Interviewer: What chemical problem does this site on the toxin RelE from Erysipelotrichales pose for a nanobody?

Designer: It is a mostly helical surface where hydrophobic side chains lie among polar and charged ones. A binder has to cover the former without stranding the latter away from water or a partner. Nothing here is assayed: all structures and effects on binding are a model's predictions.

Interviewer: The target is: MNWDYVLTEEAKKDFKKMDGTQKQIVLAMLEKLRINPLPKFKGGYGIPLGNDTTTGNLSTYLKLKARGFGIRIVYELIEEDGISKVIVIGMREDKKVYKQAVKRIRQQKAD

The starting nanobody is: QVQLQESGGGLVQAGGSLRLSCAASGNISSIYVMGWYRQAPGKEREFVAAILRNGNTKYADSVKGRFTISRDNAKNTVYLQMNSLKPEDTAVYYCASNFEAYWGQGTQVTVSS

Numbering runs sequentially along each chain. What about mutating the binder's F to Y at position 99 and E to R at position 100?

Designer: In CDR3, F99 rests against the target's I25, A28, M29, A66 and F69, with a backbone hydrogen bond to K32. E100 forms a salt bridge with target R67. The mutant is expected to be a much weaker binder, and no reliable pose emerges. A hydroxyl in a hydrophobic patch could be responsible, as could an arginine facing another arginine.

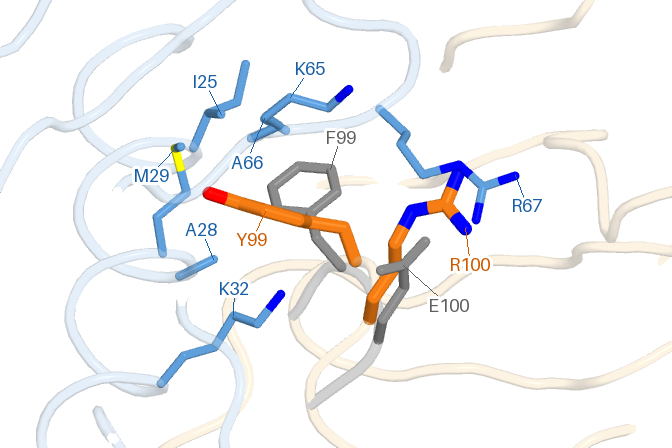
F to Y at position 99 and E to R at position 100, overlaid on the parent's pose near target I25, M29 and R67, with old side chains gray, new ones orange and target residues blue. Dashes in these pictures mark polar contacts in a single prediction; some don't hold up in repeat predictions, and the text doesn't count them.

Interviewer: And Y to D at position 32?

Designer: This CDR1 tyrosine lies against the target's L27, A28 and E31. The mutation is predicted to diminish binding sharply, leaving the pose uncertain. Aspartate probably covers too little of the helix, and may repel E31.

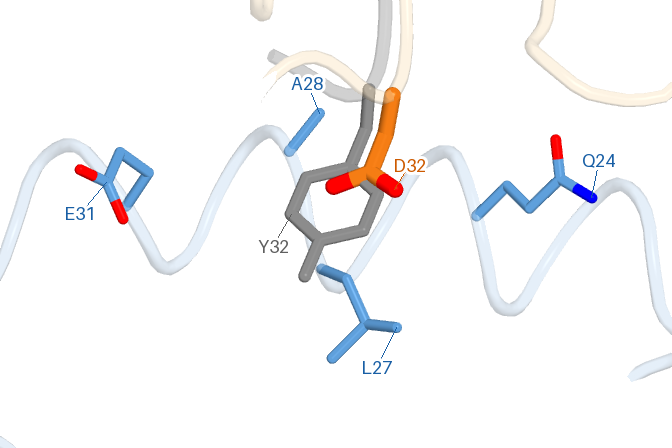
Y to D at position 32, beside target L27, A28 and E31.

Interviewer: What about Y to G at position 32?

Designer: That removes the same ring from L27, A28 and E31 without adding charge. Again a far weaker binder is expected, with no dependable pose. Repulsion cannot explain this one, so losing the ring likely matters in itself.

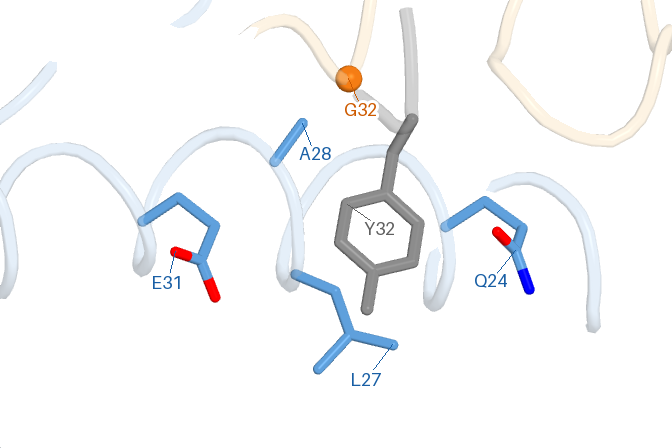
Y to G at position 32, with target L27, A28 and E31.

Interviewer: Suppose we combine N to Q at position 54 with F to Y at position 99.

Designer: N54, in CDR2, hydrogen-bonds to target T21 and meets Q24 through packing and a backbone hydrogen bond. F99 occupies the patch around I25 and F69. Together the mutations are predicted to diminish binding greatly, and the model settles on no pose. Tyrosine at 99 recurs as a suspect, though it is never tested alone.

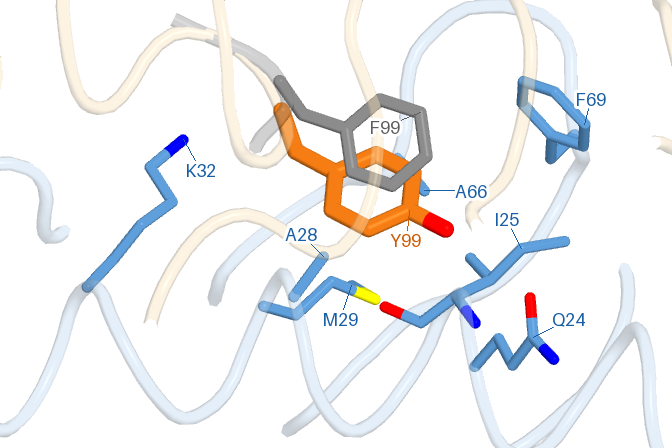
F to Y at position 99, overlaid on the parent's pose among target I25, M29 and F69.

Interviewer: How about R to W at position 53 with E to R at position 100?

Designer: R53's backbone hydrogen-bonds to target Q24, while E100 pairs with R67. This mutant is expected to be a weaker binder, and its placement is unresolved. Either the bulky tryptophan or the charge reversal might be at fault.

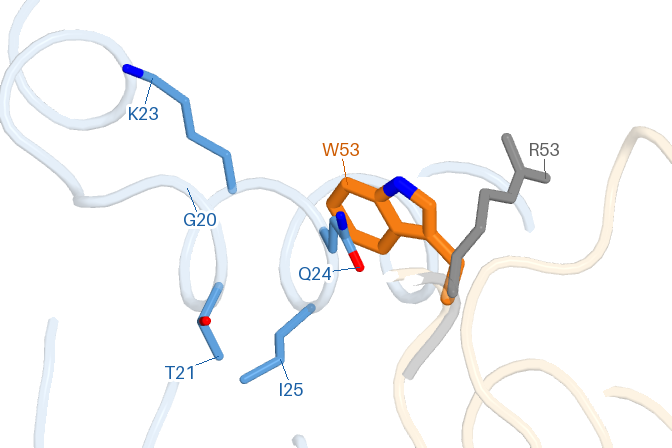
R to W at position 53, overlaid on the parent's pose near target T21 and Q24.

Interviewer: And F to I at position 99 alone?

Designer: It replaces the ring touching I25, A28, M29, A66 and F69, and is predicted to boost binding, so this becomes the parent sequence. I99 keeps I25, A66, F69 and the backbone bond to K32 but releases A28 and M29, while the binder's L52 leaves F69. Those losses don't explain the gain; perhaps a compact, branched side chain fits more comfortably.

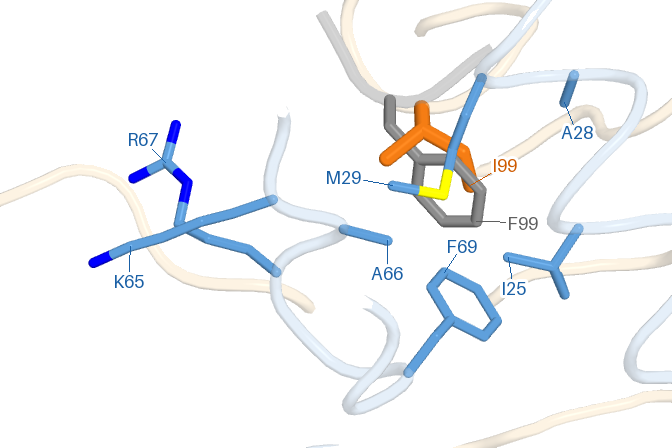
F to I at position 99, among target I25, A66 and F69.

Interviewer: What does N to D at position 54 do?

Designer: In the new parent sequence, N54 leans on target Q24 and bonds to it through the backbone. Binding is predicted to stay about the same, so the asparagine remains. D54 trades those contacts for a hydrogen bond to T21, plausibly an even exchange.

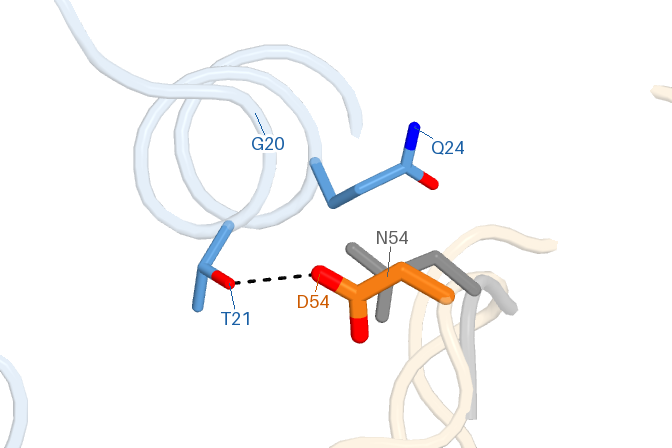
N to D at position 54, near target T21 and Q24.

Interviewer: Take S to T at position 30 with Y to N at position 32.

Designer: S30 only grazes target E31, whereas Y32 covers L27, A28 and E31. A much weaker binder is expected, without a trustworthy pose. Given the single mutants at 32, the missing ring is the likelier cause.

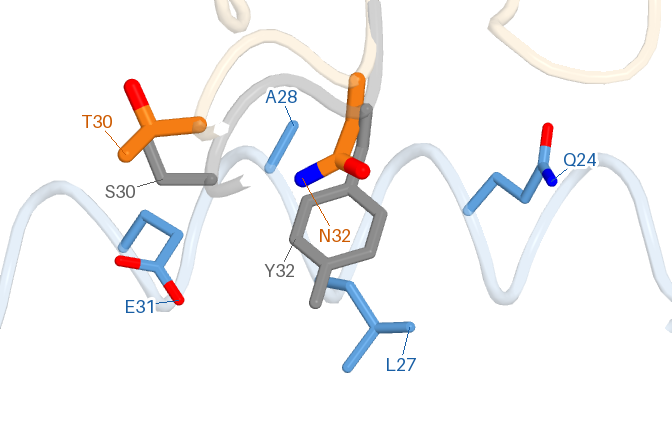
S to T at position 30 and Y to N at position 32, by target L27, A28 and E31.

Interviewer: And S to T at position 30 with L to V at position 52?

Designer: S30 brushes E31, and L52 in CDR2 contacts the target's T21, Q24 and I25. The pair is predicted to boost binding, and both enter the parent sequence. T30 still just brushes E31, and V52 touches only Q24. The contacts offer no clear reason, and neither mutation can be credited separately.

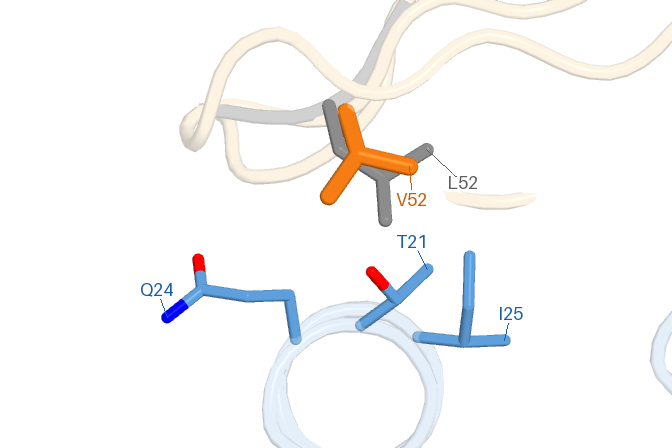
L to V at position 52, beside target T21, Q24 and I25.

Interviewer: What about N to Y at position 98 and Y to W at position 102?

Designer: These CDR3 residues sit against the target's A28 and I35, respectively. The mutant is expected to be a far weaker binder, with no convincing pose. Both side chains grow, so crowding against the helix is plausible.

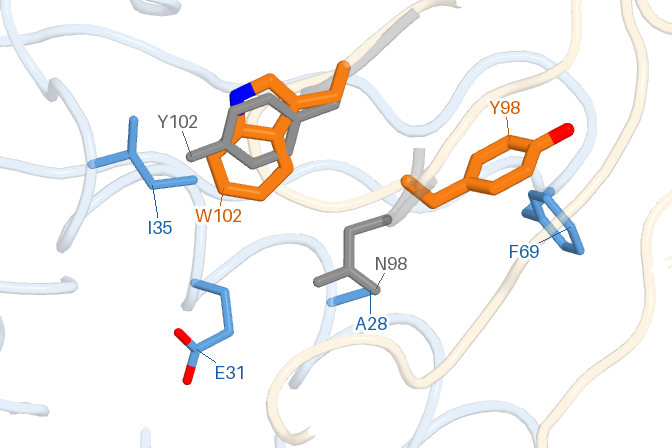
N to Y at position 98 and Y to W at position 102, overlaid on the parent's pose near target A28 and I35.

Interviewer: And V to A at position 52 with N to V at position 98?

Designer: V52 touches target Q24, and N98 touches A28. These mutations are predicted to diminish binding substantially. The pose shifts: A52 has no stable contact, and V98 moves to A66 and F69. The binder's T30 gains K32 and I35, and V33 swaps I25 for F69, but Y32 loses L27 and E31. The new contacts apparently cannot make up for dislodging that tyrosine.

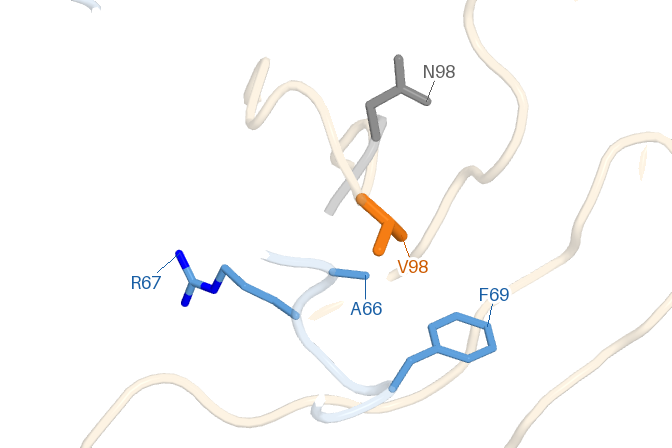
N to V at position 98, with the old binder overlaid on the new pose near target A66, R67 and F69.

Interviewer: What happens with N to S at position 56 and A to S at position 101?

Designer: N56 hydrogen-bonds to target T21. A101 rests on K32, its backbone bonded to the target's Y45. The result is expected to be a stronger binder and becomes the parent sequence. S56 keeps the T21 bond, while S101 keeps the Y45 bond and now hydrogen-bonds to K32. A small hydroxyl partnering the lysine may help, though the mutations aren't separated.

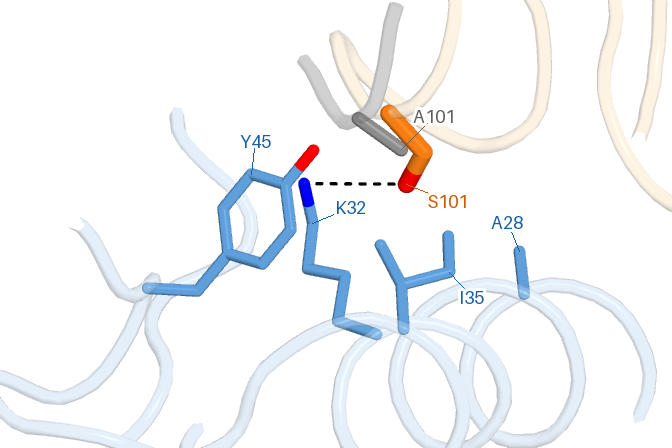
A to S at position 101, near target K32 and Y45.

Interviewer: Consider T to I at position 30 with I to L at position 99.

Designer: By now T30 packs against target E31, and I99 touches F69 with its backbone bonded to K32. The combination is predicted to diminish binding. I30 still meets E31, and L99 even adds A28 and A66, so added contact is no guarantee. Leucine's shape may fit less well, or isoleucine may be a poor neighbor for glutamate.

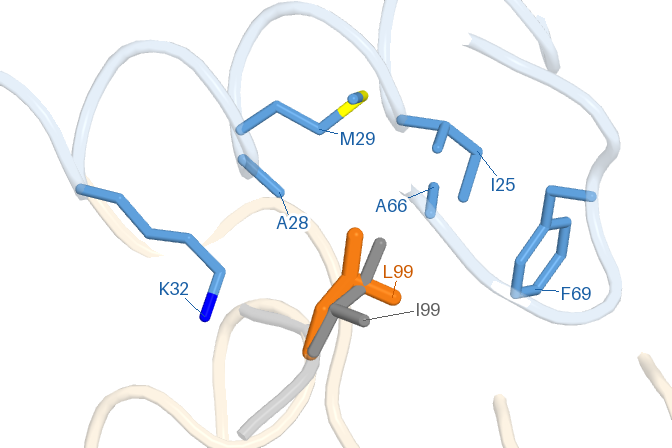
I to L at position 99, among target A28, A66 and F69.

Interviewer: How about Y to V at position 32 with S to N at position 56?

Designer: Y32 spans the target's Q24, L27, A28 and E31, and S56 bonds to T21. A considerably weaker binder is expected. N56 retains its bond, but V32 reaches only Q24. The binder's T30, S101 and Y102 lose their hold on E31, K32 and I35, while its R45, F47 and A50 gain contacts along target R67 to F69. Hydrophobicity alone seems unable to replace the ring's breadth.

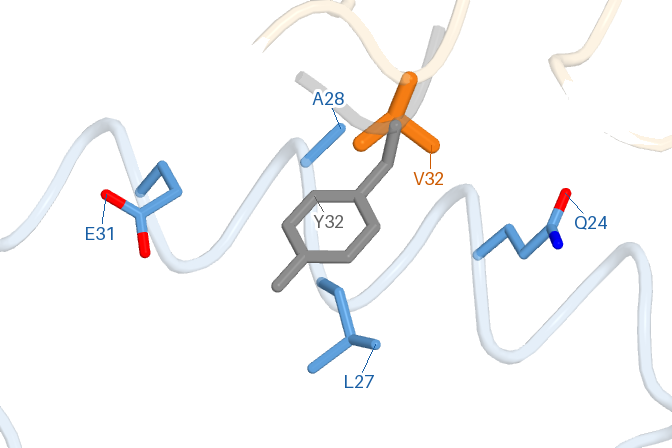
Y to V at position 32, beside target Q24, L27, A28 and E31.

Interviewer: And R to A at position 53 with S to K at position 101?

Designer: R53 lies against target Q24, and S101 hydrogen-bonds to K32 and Y45. This is predicted to diminish binding markedly. A53 scarcely reaches Q24, and K101 keeps the backbone bond to Y45 but contacts I35 instead of K32. The binder's framework gains contacts with R67 and G68, while T30 loses E31 and Y32 loses Q24 and L27. Repulsion between lysines could contribute, as could shortening residue 53.

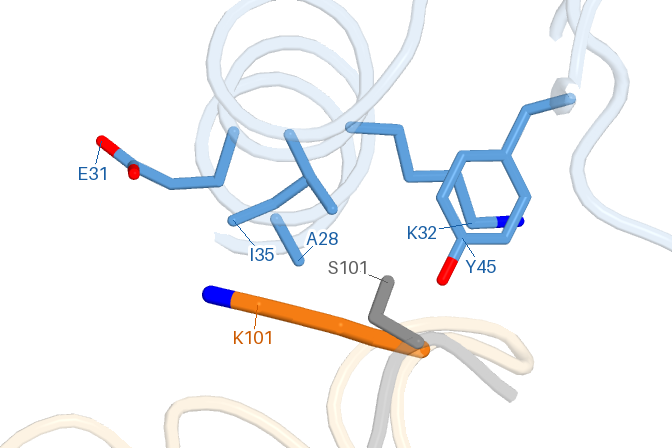
S to K at position 101, near target K32, I35 and Y45.

Interviewer: What about N to Y at position 54 with E to L at position 100?

Designer: N54 now hydrogen-bonds to target T21, while E100 only skims K32 and Y45. The mutant is expected to be a weaker binder. Y54 finds no lasting contact, and L100 remains peripheral. Losing the T21 bond is a plausible cause, though removing an acid near basic residues may also matter.

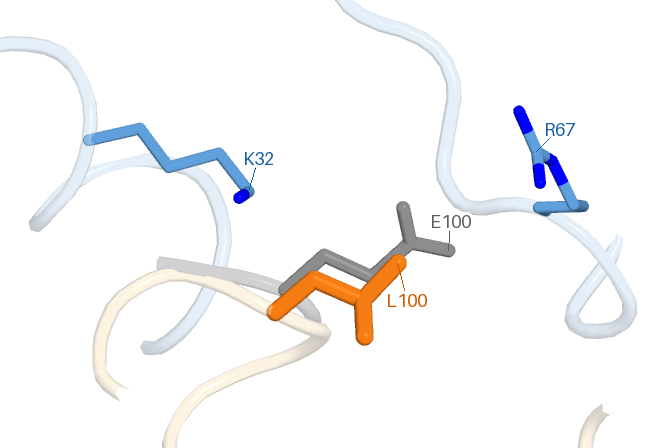
E to L at position 100, with target K32 and R67.

Interviewer: Which design comes out best overall?

Designer: The parent sequence carrying T30, V52, S56, I99 and S101. It is expected to be a much stronger binder than the start, with moderate confidence in the modelled interface.

Its sequence is: QVQLQESGGGLVQAGGSLRLSCAASGNISTIYVMGWYRQAPGKEREFVAAIVRNGSTKYADSVKGRFTISRDNAKNTVYLQMNSLKPEDTAVYYCASNIESYWGQGTQVTVSS

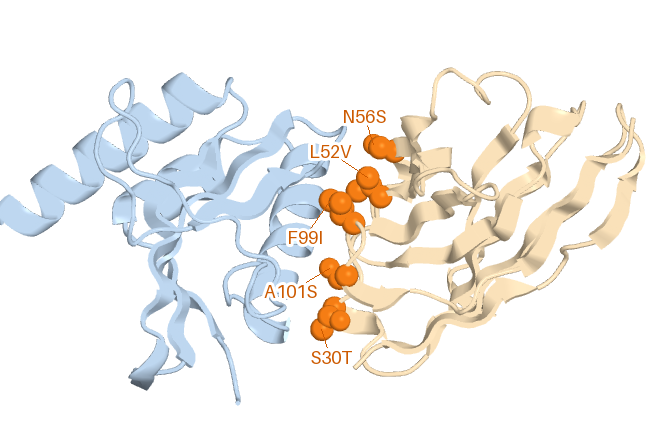
The whole final complex, with the target pale blue, the binder pale orange and side chains that differ from the start as orange spheres.

Interviewer: So what does this target want from a binder?

Designer: The predictions favor a broad ring at binder position 32, with tyrosine covering the target's Q24, L27, A28 and E31. At 99 they favor a compact hydrophobe, isoleucine, beside target F69. They also favor short polar side chains at 54 and 56 for target T21, and serine at 101 for K32. The binder's T30, V33, V52, R53, N98 and Y102 line the helix, while K58 meets target G68 and F69.

They argue most clearly against shrinking Y32. More tentatively, since these mutations come in pairs, they discourage tyrosine at 99, positive charge at 100 or 101, and bulkier aromatics at 53, 54, 98 or 102.